Shaping a minibinder against an FHA domain-containing protein

A tryptophan at the very end of the target chain is the most distinctive residue of this binding site. The target is an FHA domain-containing protein from Cystobacterineae, possibly a single domain of it. A 63-residue minibinder gathers several side chains around the tryptophan, pairs its second strand with the target's last strand, and lays its helix against a target helix.

Target sequence: MLHRLSSLMSRLQEDREALLREVGWPVLVWDSMPSRPRSVAQVEPPTLKVPIPSRVVEPVVFELCPRFPGRGPEVMVGRSPECDIVLPEATVSRQHARFRPEPHTEVWSVTDLESHGGTFVEGVLIVPGRSTPLFSQASLRLGGAQVVFLQASAFESYARACEVSSRVRLTRW

Starting binder: NPNELRELRFRLTYYDRAGRPRQDQVDYEARGLSPGEIDDLKDHIRFRAMRDGWDVVSVEQLN

Predicted starting complex, target first:
């Protein structure tokens, strides 16, 4: 299931219990063009050979839910339309990573599927094929795609931060 | 005056993607934020830094 971030934030304000019940937690938040302060030395994204498609105005939220019955609880992420979550980003492998809930806990893990661009958890490149557990909030990078993994409680904190940020003006970074 | 624009200044301490220690100054203009809302703004700074792949050590208010 795909949501706009602003839609989930409005529903959280309207009826918190309904949102927590109805959304398939955890979620991945994808910002396809993150803002970059000029005071930080960072290389701009590489020039693509094909035109970049029209961008979503705001971050997109994916539920970490399997699309295909009988495949178990694992969630495939990649550029291929056969994945449970499709990231249309050139640096993302067709089958890039797999997310899995641990039995008996709410802890999730991610496994890199020998991707070309690698999978990073909290800025650290993970070993392909090895399961890496995720805290309730985790910063991820799949190739060049920056995403944030959020359990329901972490999403509430994320939403409060976004709300406050909408009422301020960044003047230096 | 709570309706006046005020400058809020923060120091972000982190390790970059290459593992090098860095500090940035992050400044905002805002009207009348409570202490809890300032904490939420620090979280926003942390979330943005994490999306760039930085390992955040601290966000400290300077004023």
């Amino acid at each position: 299931m795909l949501h706009r971030l602003s839609s989930l934030m409005s529903r959280l304000q309207e009826d918190r219990e309904a949102l927590l019940r109805e959304v398939g937690w955890p979620v991945l938040v994808w910002d396809s063009m993150p803002s970059r302060p000029r005071s930080v030395a960072q290389v701009e994204p590489p020039t693509l050979k094909v035109p970049i498609p029209s961008r979503v105005v705001e971050p997109v939220v994916f539920e970490l839910c399997p699309r295909f019955p009988g495949r178990g609880p694992e969630v495939m992420v990649g550029r291929s339309p056969e994945c449970d979550i499709v990231l249309p980003e050139a640096t993302v492998s067709r089958q890039h990573a797999r997310f899995r809930p641990e039995p008996h806990t709410e802890v999730w893990s991610v496994t890199d599927l020998e991707s070309h661009g690698g999978t990073f958890v909290e800025g650290v490149l993970i070993v392909p094929g090895r399961s890496t557990p995720l805290f309730s909030q985790a910063s991820l990078r799949l190739g060049g795609a920056q995403v944030v993994f959020l359990q329901a409680s972490a999403f509430e904190s994320y939403a409060r931060a976004c709300e406050v940020s909408s009422r301020v003006r960044l003047t230096r970074w | 005056n709570p309706n006046e624009l005020r400058e809020l200044r923060f120091r972000l301490t982190y390790y970059d993607r290459a593992g090098r220690p860095r500090q940035d100054q992050v400044d905002y203009e805002a009207r009348g934020l409570s202490p809890g809302e300032i904490d939420d703004l620090k979280d926003h700074i942390r979330f943005r830094a994490m999306r760039d792949g930085w390992d955040v050590v601290s966000v400290e208010q300077l004023n």

Every structure and binding outcome described here is computed rather than measured. Each round mutates the baseline, the best binder so far, and is judged against it.

1. V26W enlarges a valine on the binder's second strand that rests against target W173. The result is a predicted loss, and the valine stays. The new tryptophan still touches W173, but binder L12 and D24 lose their contacts with that residue, including the hydrogen bond from D24. The bulky ring probably disturbs the arrangement that holds the target's tryptophan.

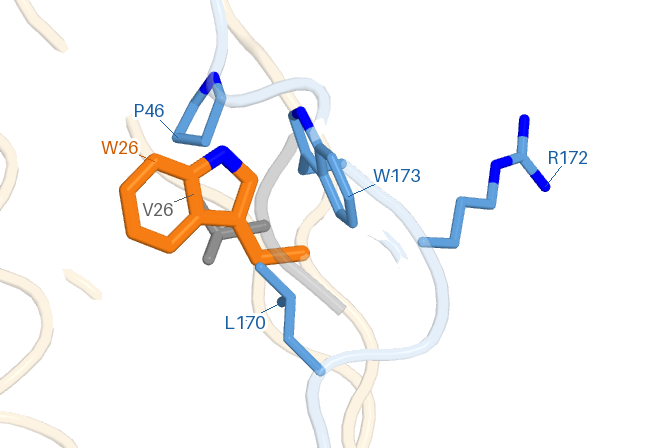
V26W, with the old side chain in gray, the new one in orange, and target P46, L170, R172 and W173 in blue. The close-ups each come from a single predicted structure, whose polar contacts are dashed; the text counts only contacts that most of the models share.

2. D27Y alters the next strand position, where aspartate lies against target R172 and forms backbone hydrogen bonds with T171 and R172. Predicted binding is essentially unchanged, so the baseline stands. Tyrosine makes the same contacts, as is reasonable where the main chain does the pairing.

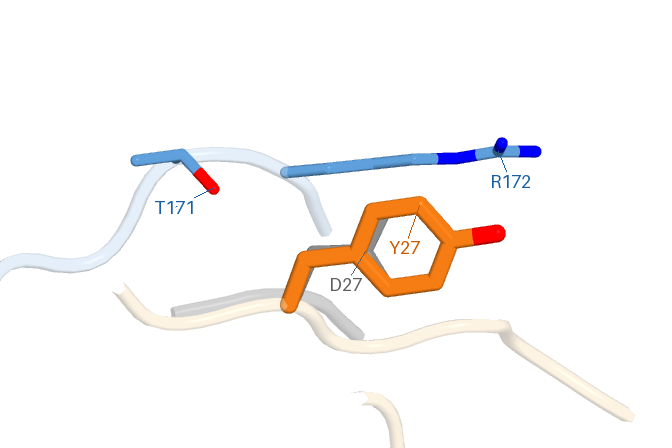
D27Y beside target T171 and R172.

3. D52R+D55R reverses two charges. Binder D52, on the helix, only grazes target Q146, while D55, on the third strand, has no consistent partner. The variant is predicted to bind more tightly and becomes the baseline. R55 meets target E122, and R52 brushes Q146 and W173. Elsewhere, binder R46 gains a hydrogen bond to target Q137 and binder L41 reaches target V164, while binder I45 eases away from W173. A positive charge plausibly suits the acidic E122 better than a negative one, but neither mutation can be credited alone.

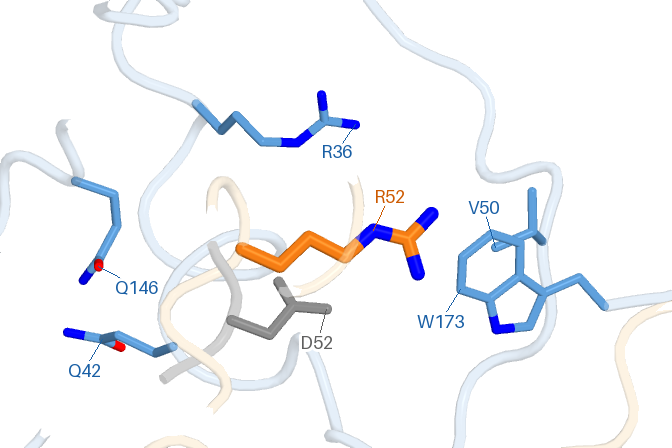
D52R with target R36, Q42, V50, Q146 and W173.

4. H44I replaces a histidine on the binder's helix that sits against A161 and S165 of the target's helix. The mutation is expected to hurt and is dropped. Isoleucine keeps those partners and adds target Y158 and C162, but the contacts just gained by binder L41 and R46 disappear. A side chain that branches close to the backbone may fit between these helices less well than a flat ring, even though it touches more residues.

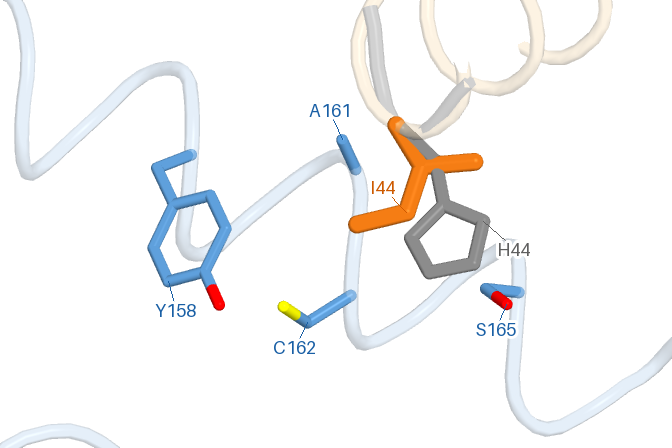
H44I facing target Y158, A161, C162 and S165.

5. R48Q puts a neutral amide in place of a helix arginine that leans on target W173. This brings a predicted gain, and Q48 joins the baseline. Glutamine keeps the W173 contact, and binder F47 picks up target S157. The contacts explain little, though a shorter, uncharged side chain may sit more comfortably beside the target's arginine-rich tail.

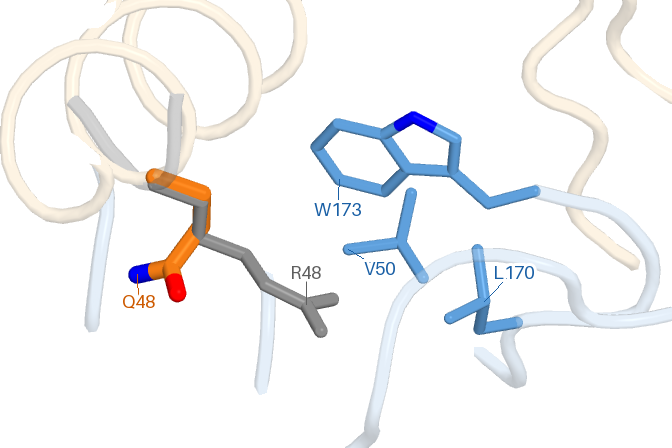
R48Q near target V50, L170 and W173.

6. D40E lengthens a helix aspartate that touches target V164 and forms a salt bridge with R160. The prediction hardly moves, and D40 is retained. Glutamate preserves both interactions, and binder R51 gains a hydrogen bond to target Y158. Either length of acid appears to serve here.

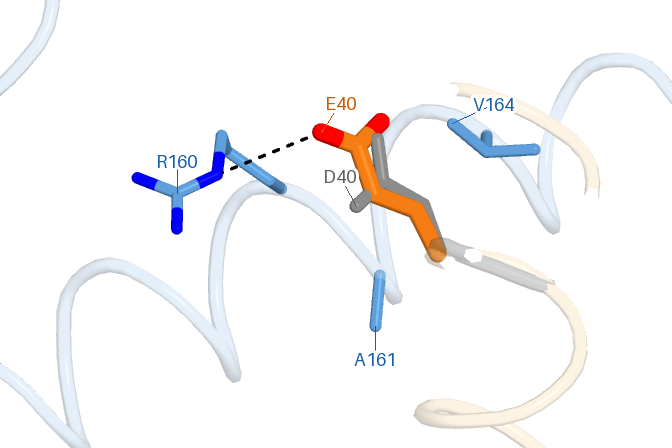
D40E alongside target R160, A161 and V164.

7. V26L+L41F enlarges two hydrophobic binder residues: the strand valine against target W173, and a helix leucine against target V164 and V168. The pair is predicted to bind much more weakly and is discarded. L26 still meets W173, while F41 keeps V168 and trades V164 for S165. Binder Q25 loses target R172, and binder Q48 loses W173. Crowding of a snug interface is a likely cause, although the share of each mutation is unknown.

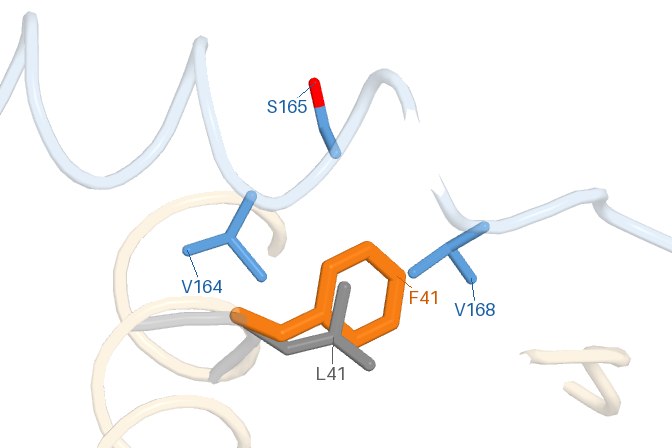
L41F with target V164, S165 and V168.

8. R46K exchanges one basic residue for another at a helix position that hydrogen-bonds to target Q137. The change is predicted to be neutral, and arginine remains. Lysine makes only glancing contact with Q137, which suggests that the hydrogen bond contributes little.

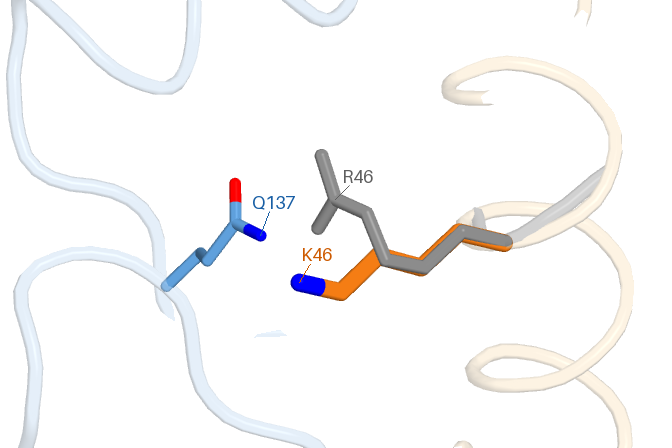
R46K next to target Q137.

9. L41R introduces a charge where the binder's leucine lies against target V164 and V168. A large predicted loss follows, and leucine is kept. The variant cannot be placed reliably on the target, so its contacts are unknown. Burying a charged group against nonpolar valines is generally costly and may be the reason.

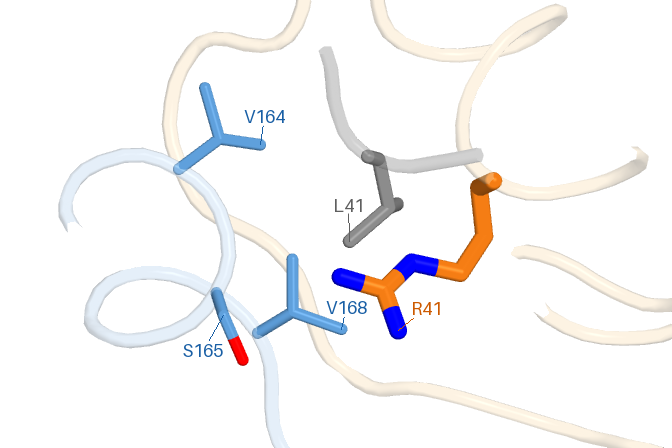
L41R shown with target V164, S165 and V168.

10. D40A removes the binder acid that pairs with target R160 and touches V164. Binding is expected to stay about the same, and the baseline is unaltered. Alanine keeps V164 but gives up R160 entirely. Together with round 6, this implies that the salt bridge is dispensable, perhaps because water competes well for both charges.

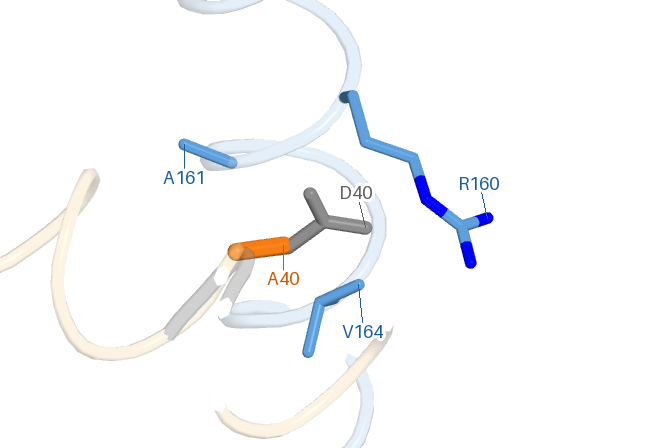
D40A near target R160, A161 and V164.

11. R51L places a hydrophobic residue at a helix position whose arginine forms a salt bridge with target D31. Neither a gain nor a loss is predicted, so R51 stays. Leucine settles against target V29 and V148 instead. Binder L41 and H44 add contacts with the target's helix, while binder R55 leaves target E122. The new nonpolar packing may roughly repay the lost charge pairing.

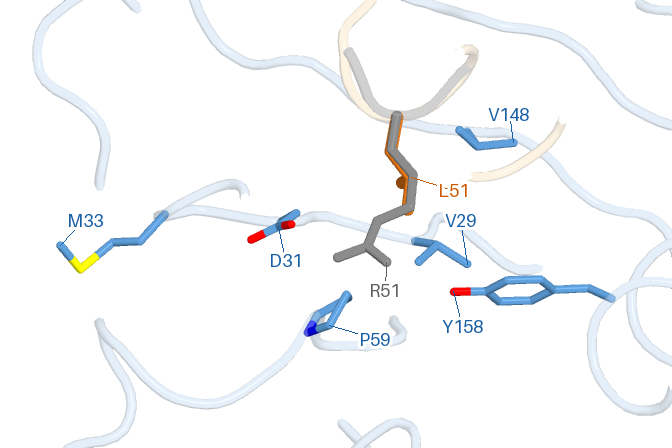
R51L among target V29, D31, M33, P59, V148 and Y158.

12. D27L replaces the strand aspartate that pairs through its backbone with target T171 and R172. Predicted binding holds level, and the mutation is not carried forward. Leucine keeps the hydrogen bonds and the contact with R172, while a few contacts shift elsewhere. Acidic, aromatic and aliphatic residues all fare alike here, so the backbone seems to be what counts.

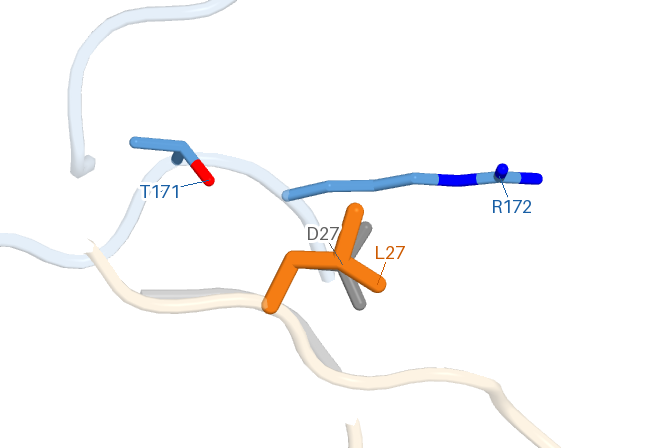
D27L beside target T171 and R172.

13. H44F substitutes phenylalanine for the helix histidine resting on target A161 and S165. The mutation is expected to help, and it enters the baseline. The ring keeps both partners and extends to target C162. Binder L41 gains target S165 and binder R51 hydrogen-bonds to target Y158, though binder F47 loses target A161. Isoleucine also reached C162, so the benefit probably comes from a flat, nonpolar ring fitting this surface more than from that contact itself.

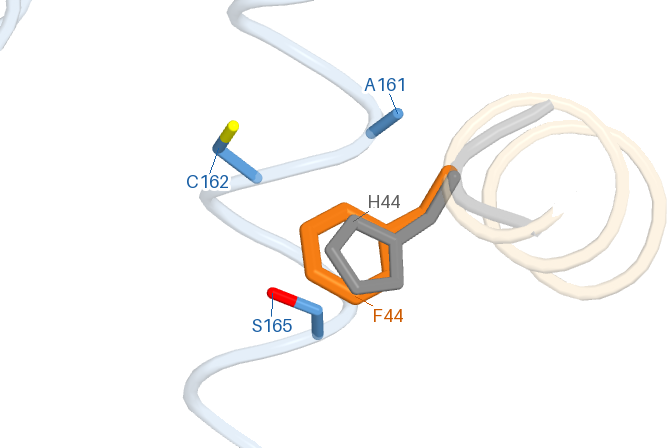
H44F facing target A161, C162 and S165.

14. F47L trims a phenylalanine, one turn further along the binder's helix, that lies against target Y158. The variant is predicted to bind far more weakly, and F47 is retained. Leucine still touches Y158, so the list of partners does not explain the loss. The broad aromatic ring may cover this patch in a way that leucine cannot.

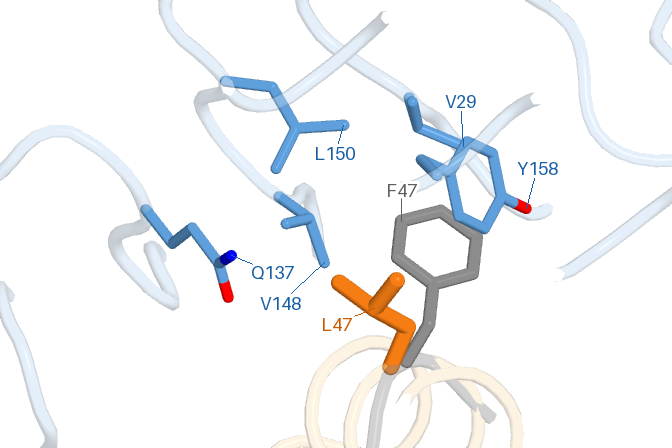
F47L with target V29, Q137, V148, L150 and Y158.

15. I45S puts a small polar residue in place of a helix isoleucine that only skims target W173. No appreciable change is predicted, and the baseline stands. Serine is just as marginal a partner for W173, which now also touches binder W54. Position 45 appears to bear little of the interface.

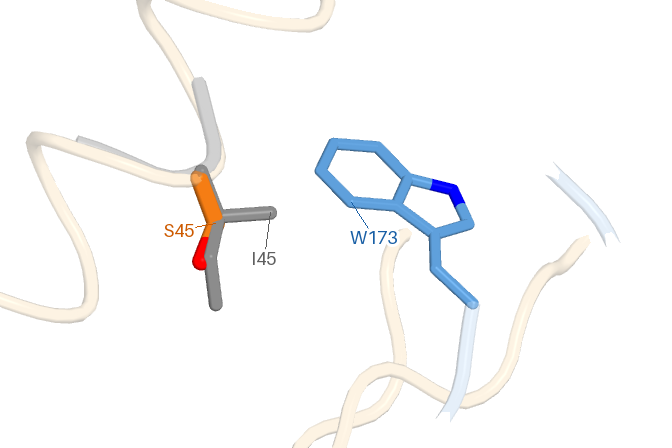
I45S near target W173.

16. Y28I+A30F changes two residues on the binder's second strand. The tyrosine spans target V168, R169 and L170, and the alanine sits against V168. The outcome is a large predicted loss, and neither mutation is kept. I28 loses R169, while F30 spreads over target V164, R167 and V168. Binder L41 shifts from target S165 to V164, and binder F44 and M50 lose target C162 and A138, respectively. Removing one ring may leave a gap, and adding the other may displace the helix, but the two effects cannot be separated.

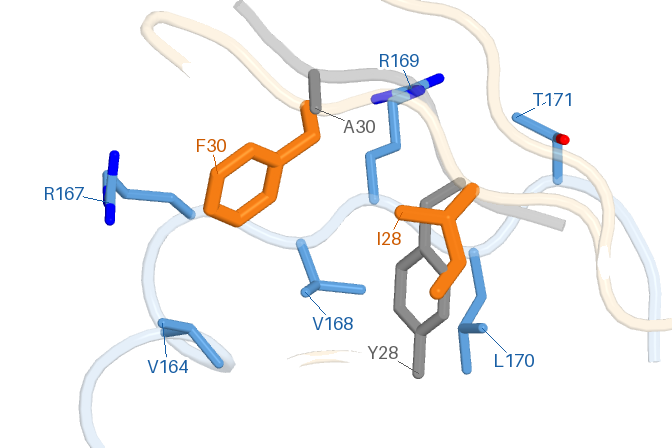
Y28I+A30F along target V164, R167, V168, R169, L170 and T171.

17. I45M brings a longer, flexible side chain to the helix position where isoleucine lightly brushes target W173. Predicted binding is much the same, and isoleucine stays. Methionine makes fuller contact with W173, as does binder W54. Binder R17 gains a hydrogen bond to the backbone of target G144, and binder D24 a salt bridge with target R38. The extra contacts bring no evident benefit, which supports the view that position 45 is tolerant.

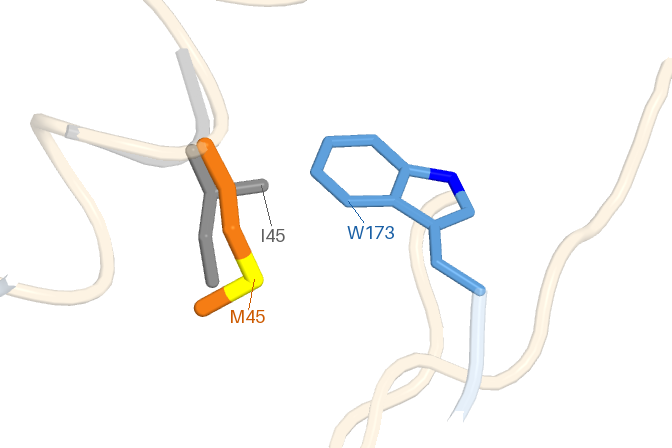
I45M near target W173.

The best design overall carries H44F+R48Q+D52R+D55R. It is predicted to bind far more tightly than the starting binder, and its interface is modelled with confidence.

Final binder: NPNELRELRFRLTYYDRAGRPRQDQVDYEARGLSPGEIDDLKDFIRFQAMRRGWRVVSVEQLN

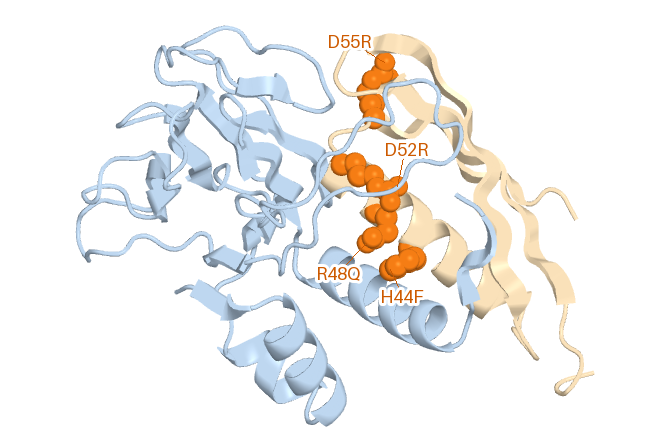
The whole final complex, with the target in pale blue, the binder in pale orange, and side chains that differ from the start as orange spheres.

What does this target want from a binder? The predictions favor a strand that pairs with target R169, T171 and R172 through the backbone of binder positions 27 and 29. Along it, they favor a compact valine at 26, which joins binder L12 and D24 around target W173, and the combination of tyrosine at 28 with a small alanine at 30.

On the binder's helix, they favor leucine at 41 against target V168, phenylalanine at 44 against target A161, C162 and S165, and phenylalanine at 47 against target Y158. Neutral glutamine is preferred to arginine at 48, while arginines at 52 and 55, taken together, are preferred to aspartates. Binder positions 27, 40, 45, 46 and 51 tolerate the substitutions tried, even when a salt bridge or side-chain hydrogen bond is given up.

The predictions disfavor a bulky ring at 26, a positive charge at 41, and branched aliphatic residues in place of the rings at 44 and 47. They also argue against enlarging 26 and 41 together, or removing the ring at 28 while adding one at 30.